Designing a minibinder against the papaya latex serine proteinase inhibitor

The target is the latex serine proteinase inhibitor of Carica papaya: VAPKPIVDIDGKPVLYGVDYFVVSAIWGAGGGGLTVYGPGNKKKCPLSVVQDPFDNGEPIIFSAIKNVKDNIVFESVDLNVKFNITINCNETTAWKVDRFPGVIGWTVTLGGEKGYHGFESTHSMFKIKKAGLPFSYKFHFCPSYPRTRLIPCNNVDIFFDKYRIRRLILTNDAKEFVFIKTNR

The starting binder is: MRRRSYSDRELERRLYAAMRRDPDAARAYWRFMAQFLERNRGRGASYREFLQALLDDPEQRARFGLD

This is the structural model for those sequences.
């Protein structure tokens, strides 16, 4: 069976190298996009990926692990994710799964890598899978590249830390997102 | 004619049902949400305000059967 492209809210294929807002679908406190935030209740380094319920978030770019001809993002293919922003931290804006100060468990943080460069780089690889609503998707961490089993396969969901910051973490539940092409 | 009053839970249930059945309704919802968040960027608009904006829009009310 041919792989399915993931689509934005206009029904158009999501493309590598293009800016998108990644915005939660219907759930409780409204929508809201993804952005960055520091440890505790601070806007300082290092940064993790968080949901801002009051904004579409910051622009996000997807990158292929290996070059692809048409730049189409397909379901269940390993890819890299980064924010297309400038940060005042000595780390990349690429996503990875790691420990994060003050958050128990595996957290989606910044400071990730692009491509495959051995086992550690697999911690920066995510899959996008179809979720329950039309045009909605979830992130799944389960790299297909050779890796250790230090970080188990799991989905990405929102966790309220003790400062009520909406952190993205690995867990068995999954947050549903939609993709909105942006020129911001 | 007066708009109906819906609890947030009842409204969400109706929206989900419509969106599951109709991809065009789902797209309309997310476009409305994205525009709302962009118009209110920096103001801290709440989820309740979003739902009220949706209920106040005659086109969205008709689309989701909320009249």
């Amino acid at each position: 069976v041919a792989p399915k492209p993931i689509v934005d809210i206009d029904g158009k294929p999501v493309l590598y190298g293009v800016d998108y807002f990644v915005v939660s679908a219907i759930w409780g406190a409204g929508g809201g996009g993804l952005t960055v935030y520091g440890p505790g209740n601070k806007k300082k380094c290092p940064l993790s990926v968080v949901q801002d319920p009051f904004d579409n978030g910051e622009p996000i770019i997807f990158s292929a692990i290996k070059n692809v001809k048409d730049n189409i993002v397909f379901e269940s293919v390993d890819l890299n994710v980064k924010f297309n922003i400038t940060i005042n931290c000595n780390e990349t804006t690429a996503w990875k799964v790691d420990r994060f100060p003050g958050v128990i468990g595996w957290t989606v943080t910044l400071g990730g890598e692009k491509g495959y460069h051995g086992f550690e780089s697999t911690h920066s690889m995510f899959k996008i899978k179809k979720a329950g609503l039309p045009f909605s998707y979830k992130f799944h961490f389960c790299p297909s590249y050779p890796r250790t089993r230090l970080i188990p396969c799991n989905n990405v969901d929102i966790f309220f830390d003790k400062y009520r910051i909406r952190r993205l973490i690995l867990t068995n539940d999954a947050k549903e997102f939609v993709f909105i092409k942006t020129n911001r | 004619m007066r708009r109906r009053s819906y609890s947030d839970r009842e409204l969400e249930r109706r929206l989900y049902a419509a969106m599951r059945r109709d991809p065009d309704a789902a797209r309309a919802y997310w476009r409305f949400m994205a525009q709302f968040l962009e118009r209110n960027r920096g103001r801290g608009a709440s989820y309740r305000e979003f739902l009220q904006a949706l209920l106040d829009d005659p086109e969205q009310r008709a689309r989701f059967g909320l009249d």

All structures and binding effects here are computed rather than measured, and they may be mistaken.

The binder's R27, in helix 2, rests against the target's I9 and F135. Is the R27H mutant predicted to bind less well than its parent, the starting design? Yes, much less well. No reliable bound arrangement emerges. A stiff, polar histidine ring may fit these greasy residues poorly where arginine's flexible stem can adapt.

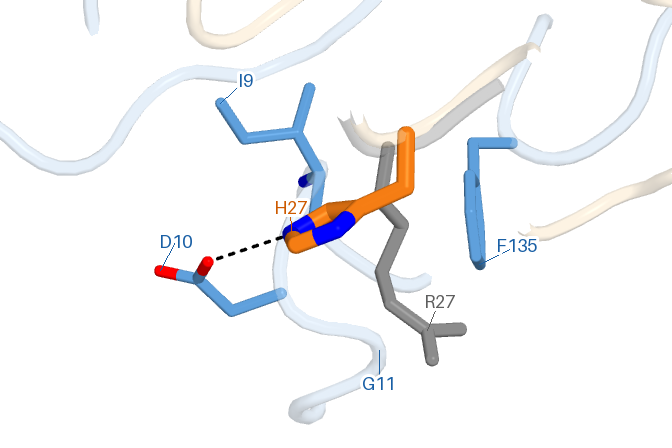
R27H near target I9 and F135, with the old side chain gray, the new one orange and target residues blue. Only one of the repeated predictions is pictured each time, with dashes for its possible hydrogen bonds; the text follows the consensus of the predictions, so the two can differ.

In the parent, M19 of helix 1 touches target I26 and L133, W30 of helix 2 lies among target I9, A25, L133, P134, F135 and V178, and Y47 of helix 3 meets target G28. What is the expected effect of M19K/W30R/Y47R? It is expected to diminish binding greatly. The model cannot place the mutant with confidence. Putting charge into the hydrophobic patch around W30 is a likely cause, though the edits are not separated.

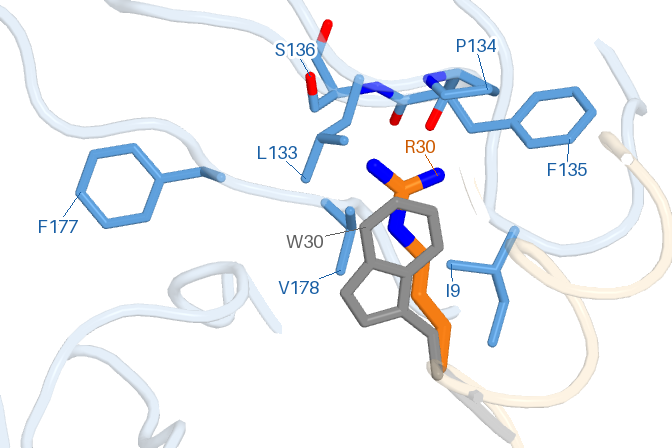
W30R, laid onto the parent's pose, with target I9, L133, P134, F135 and V178.

In helix 2, binder R31 forms a salt bridge with target D10 and L37 leans on target F54, D55 and N56, while F50 in helix 3 has no lasting contact. Does R31S/L37R/F50V hurt predicted binding? Yes, badly. No dependable complex appears. Arginine may suit the leucine's site poorly, and shrinking F50 could loosen the binder's own core.

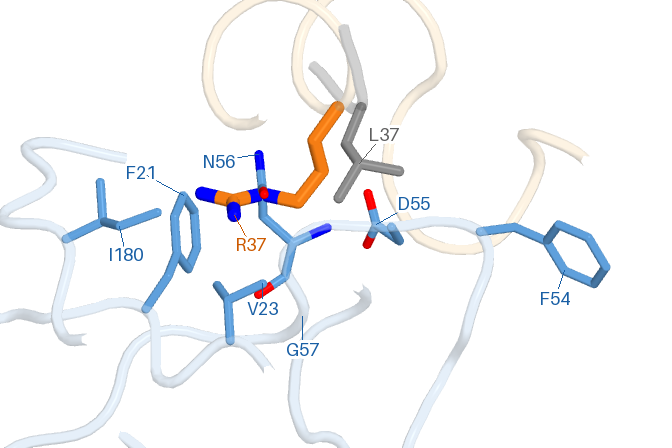
L37R, laid onto the parent's pose, with target F54, D55 and N56.

Binder E12 in helix 1 grazes target G28. In helix 2, P23 sits against target P134 and F135, and A34 makes a backbone hydrogen bond to target N56. If we swap in E12Q/P23F/A34T, does the modelled hold change? Yes, it weakens sharply. Q12 only brushes the target, F23 keeps P134 but not F135, and T34 meets I180 instead of N56. Binder R20 also leaves target L133. Larger side chains at 23 and 34 may disturb how helix 2 sits.

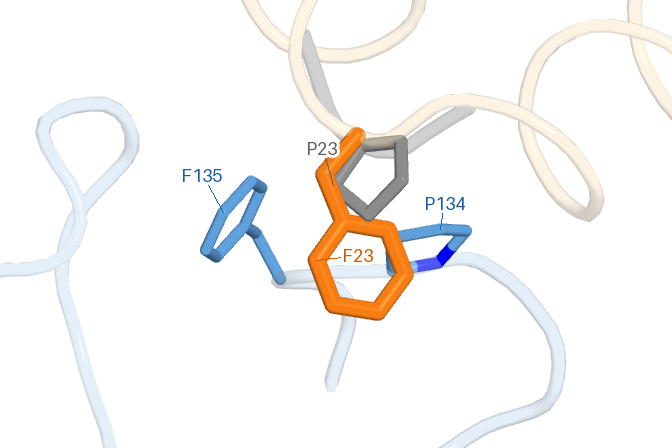
P23F with target P134 and F135.

Binder Y16, in helix 1, covers target I26 and L133, A26 in helix 2 touches target P134, and L37 lies along target F54 to N56. Does Y16L/A26S/L37F make a better, worse or equivalent binder? A far worse one, by prediction. L16 moves to target W27, S26 moves to F135, and F37 gives up N56. Despite gains elsewhere, binder M19 and W30 both lose target L133, so poorer coverage of the hydrophobic patch is a plausible cause.

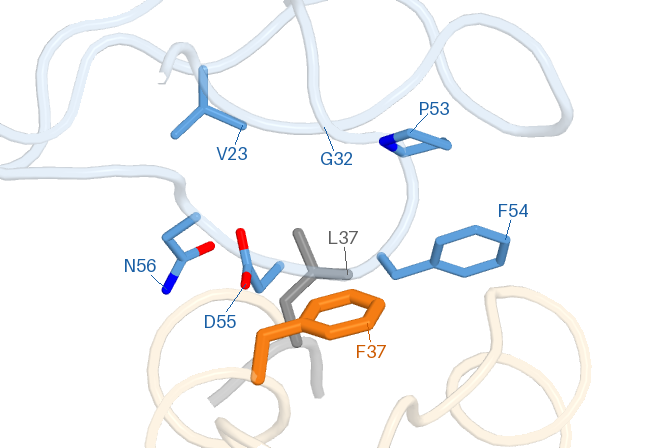
L37F with target F54, D55 and N56.

Binder E38, in helix 2, lies close to the like charge of target D55. Is E38L predicted to bind less well than the parent? Yes, less well. L38 just skims target N56, and binder R41 loses contact with target R184. Removing a repulsion is evidently not enough. This polar spot may offer leucine little, and the glutamate may help position R41.

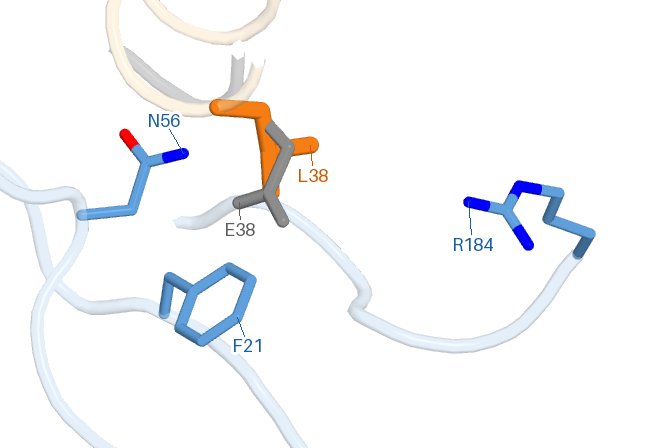
E38L with target F21, N56 and R184.

Beyond E38 and its acidic neighbor on the target, the binder's loop residues G44 and A45 lightly touch target F54. What effect is expected from E38W/G44L/A45G? A large drop in binding. L44 settles against F54, but G45 and W38 make only glancing contacts, and binder R41 no longer lies against target D55 or R184. Added hydrophobic bulk seems a poor trade for unsettling that arginine.

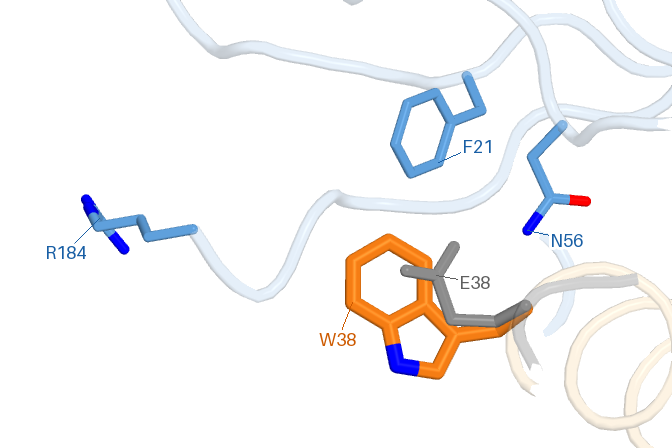
E38W with target F21, N56 and R184.

In the binder's loop, R41 forms a salt bridge with target D55 and lies against the like-charged target R184, while S46 brushes target F54. L15 in helix 1 has no stable contact. Does L15Y/R41E/S46L hurt binding in the model? Yes, it does. Neither Y15 nor E41 engages the target, L46 skims its W27 and F54, and binder A34 loses its bond to target N56. Reversing the charge opposite D55 probably contributes.

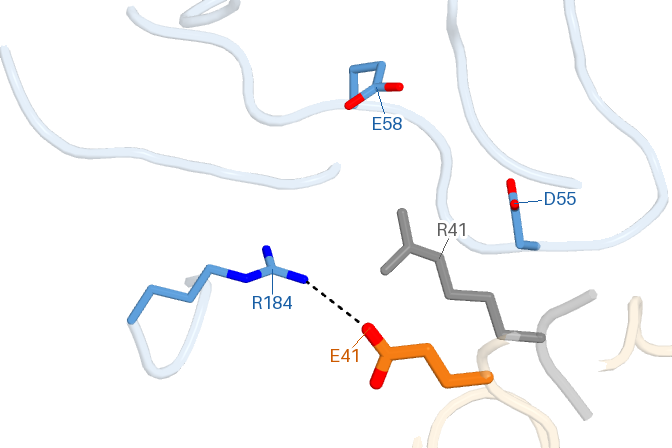
R41E with target D55, E58 and R184.

Along binder helix 2, R27 meets target I9 and F135, Y29 grazes target I26, and A34 bonds to target N56. With R27M/Y29I/A34Q swapped in, does the predicted hold differ? Yes, it is much weaker. The mutant finds no convincing position on the target, leaving no contacts to explain the loss. Crowding at 34 is one possibility.

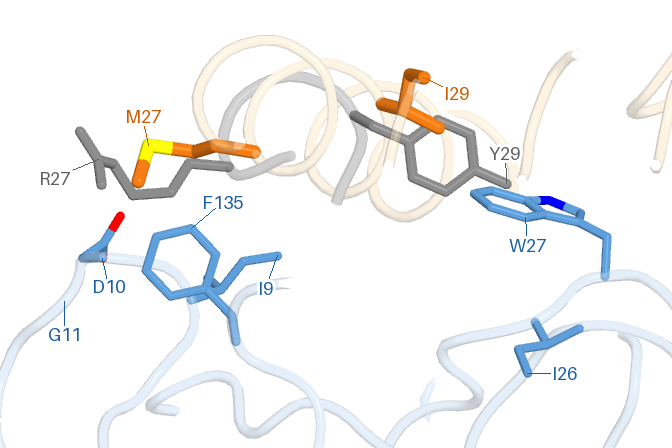
R27M and Y29I with target I9, I26, W27 and F135.

Binder W30 fills the patch that includes target I9, A25, F135 and V178. Is W30E better, worse or equivalent? It is computed to be far worse. No trustworthy complex forms. This single edit suggests how much the site matters: glutamate removes a broad ring and brings a charge that is costly to bury among nonpolar residues.

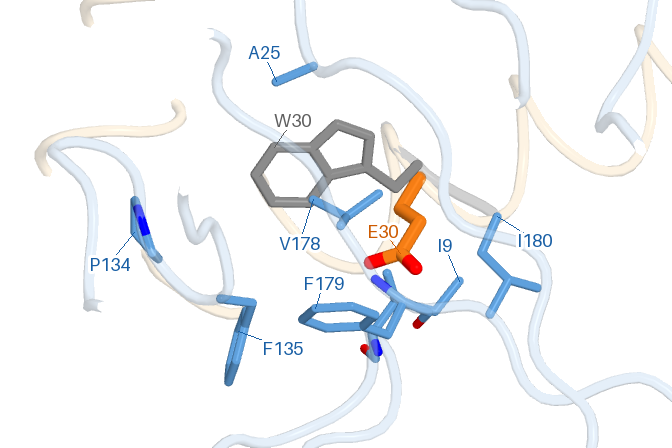
W30E, laid onto the parent's pose, with target I9, A25, F135 and V178.

Binder Y47, in helix 3, contacts only target G28. Is Y47R on its own predicted to bind less well than the parent? No, it binds better, and it becomes the new parent. R47 spreads across target I26, W27 and G28. Binder E12 and Y16 also reach target W27, and E12 hydrogen-bonds to the G28 backbone, although a few contacts elsewhere lapse. A long, flexible, positive side chain appears to suit this loop's aromatic ring and exposed backbone. The M19K/W30R/Y47R result therefore probably stems from its other edits.

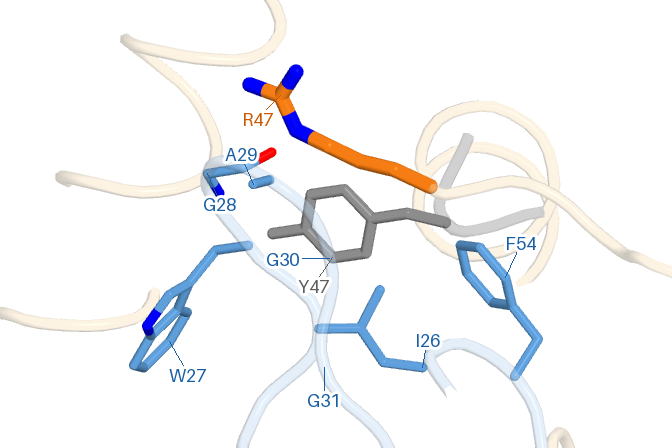
Y47R with target I26, W27 and G28.

Binder M19 now touches target W27 and L133, P23 touches target P134, and R27 touches target F135. What should we expect from M19P/P23I/R27W? Greatly diminished binding is predicted. The model settles on no clear binding mode. Proline may distort helix 1, and tryptophan may be too bulky beside F135.

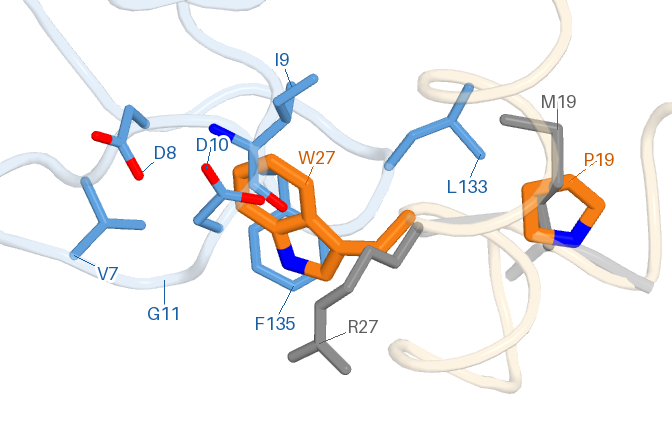
M19P and R27W, laid onto the parent's pose, with target I9, L133 and F135.

In helix 2, R27 rests on target F135, W30 fills the hydrophobic patch and hydrogen-bonds to the target's P134 backbone, and R31 pairs with target D10. Does R27A/W30F/R31S hurt predicted binding? No, it helps, and all three edits are carried forward. A27 still touches F135, F30 keeps target I9, A25, F135 and V178, and S31 only grazes the target. Binder Y16 regains target I26 and bonds to E176. The D10 salt bridge and the P134 hydrogen bond thus look dispensable. Smaller side chains may let the helix sit more comfortably, but no one edit can be credited.

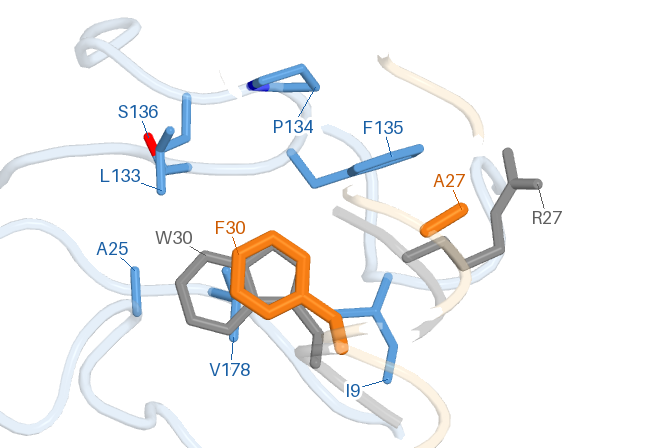
W30F and R27A with target I9, A25, F135 and V178.

Binder E12 now lies against target I26 and W27 and hydrogen-bonds to the backbone of W27 and G28. Binder A26 contacts target P134 and F135, and E38 brushes target N56. If we swap in E12A/A26K/E38N, does the modelled hold change? Yes, much of it is lost. The binder's placement becomes uncertain. Alanine cannot make glutamate's side-chain hydrogen bonds, and lysine probably crowds the snug site at 26.

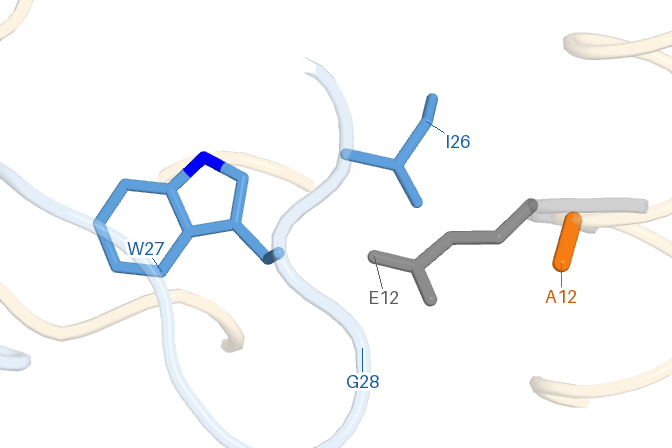
E12A, laid onto the parent's pose, with target I26, W27 and G28.

In the binder's loop, A45 shares a backbone hydrogen bond with target F54 and S46 skims target W27. Next to them, R47 lies on target W27 and G28, bonding to the G28 backbone. Is A45R/S46G/R47K better, worse or equivalent? It is predicted to be better, and it takes over as the parent. R45 and G46 touch the target only lightly, while K47 keeps W27 and the G28 bond. Binder Y16 trades target E176 for the W27 backbone, Y29 hydrogen-bonds to target W27, and R20 returns to target L133. Perhaps a more flexible loop lets the helices close around W27, though the edits act together.

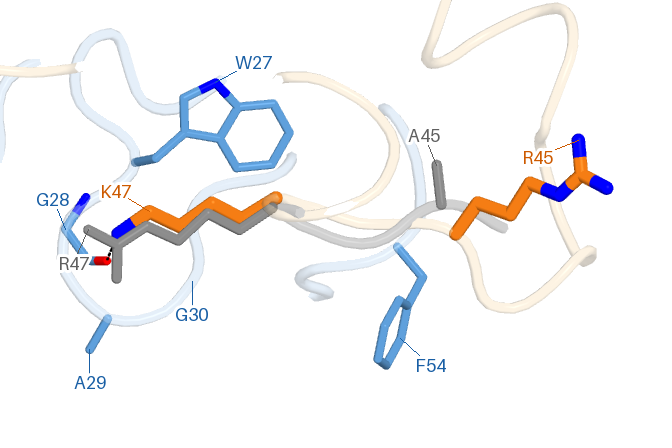
R47K and A45R with target W27, G28 and F54.

Binder Y16 covers target I26 and L133 and bonds to the W27 backbone, A27 touches target F135, and S31 grazes target I9 and R184. Is Y16K/A27V/S31K predicted to bind less well than the parent? Yes, far less well. The binder shifts. K16 retains only I26, V27 stays on F135, K31 finds no steady partner, and binder E12 loses its bond to target G28. Lysine probably cannot replace tyrosine's combination of ring and hydroxyl.

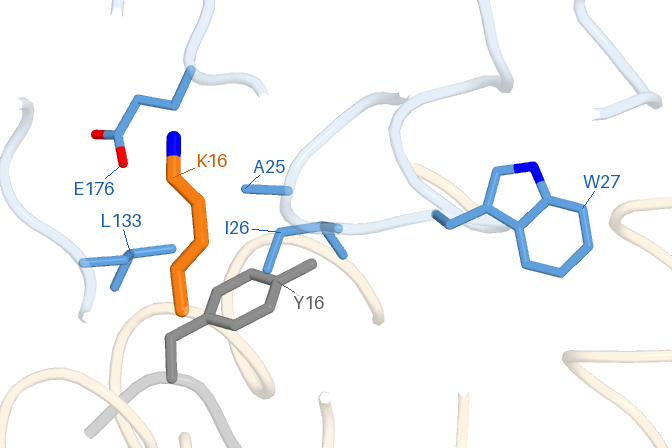
Y16K with target I26, W27, L133 and E176.

Binder S31 sits lightly by target I9 and R184, G42 in the loop skims target D55, and K47 holds target W27 and the G28 backbone. What is the expected effect of S31R/G42R/K47Y? Binding is expected to fall steeply. R31 makes no lasting contact, while R42 gains salt bridges to target D55 and E58. Y47 lies along target W27 to A29 without the G28 bond, and binder Y16 and Y29 lose their bonds to W27. Those losses may outweigh the new salt bridges, in keeping with the earlier preference for arginine over tyrosine at 47.

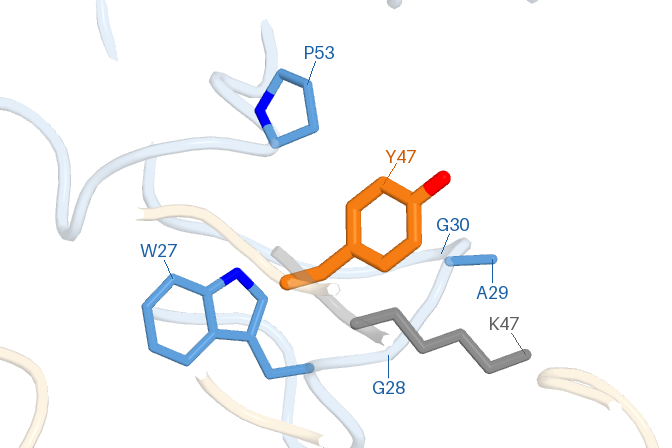
K47Y with target W27, G28 and A29.

Binder A27 meets target F135, while K47 and F50 in helix 3 both rest on target W27, with K47 also bonded to the G28 backbone. Does A27I/K47Q/F50W hurt computed binding? Yes, severely. The binder moves, and I27 meets target P134 instead of F135. Q47 keeps the G28 bond and W50 keeps W27, but binder E12 and Y16 lose their bonds to the target's backbone. Extra bulk at 27 or 50 may push the helices out of place.

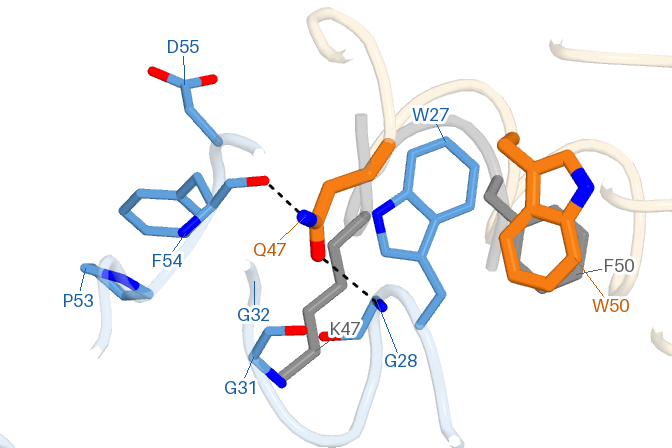
K47Q and F50W with target W27, G28 and F54, the parent laid onto the mutant's pose.

The best design overall differs from the start by R27A/W30F/R31S/A45R/S46G/Y47K. It has a confidently modelled interface and is predicted to bind far better: MRRRSYSDRELERRLYAAMRRDPDAAAAYFSFMAQFLERNRGRGRGKREFLQALLDDPEQRARFGLD

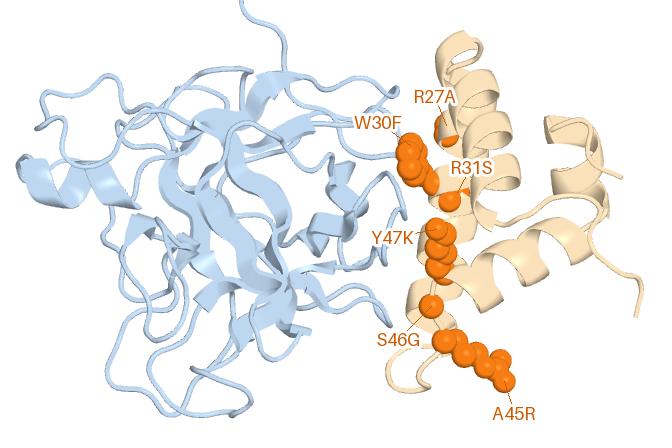
The final complex, with the target pale blue, the binder pale orange and side chains that differ from the start as orange spheres.

The predictions favor an aromatic residue at binder position 30, phenylalanine in the best design, against target I9, A25, F135 and V178, and they disfavor charge there. Nearby, compact P23, A26 and A27 suit the target's P134 and F135, while Y16, M19 and R20 cover its L133. Small A34 lies against target I180. Mutants that enlarge 23, 26 or 34, or swap A27 for a branched side chain, all fare poorly, though always alongside other edits.

At the target's W27 and G28, the predictions favor close contact combined with hydrogen bonds. Binder M33 and F50 supply nonpolar surface, E12, Y16 and Y29 supply hydrogen bonds, and position 47 does best with lysine or arginine rather than tyrosine.

At the target's D55 to E58, they favor keeping binder L37 against N56, polar E38 bonded to N56, and positive R41 paired with D55 and E58. Hydrophobic residues at 38 and a charge reversal at 41 are best avoided, and extra salt bridges do not appear to make up for lost bonds around target W27.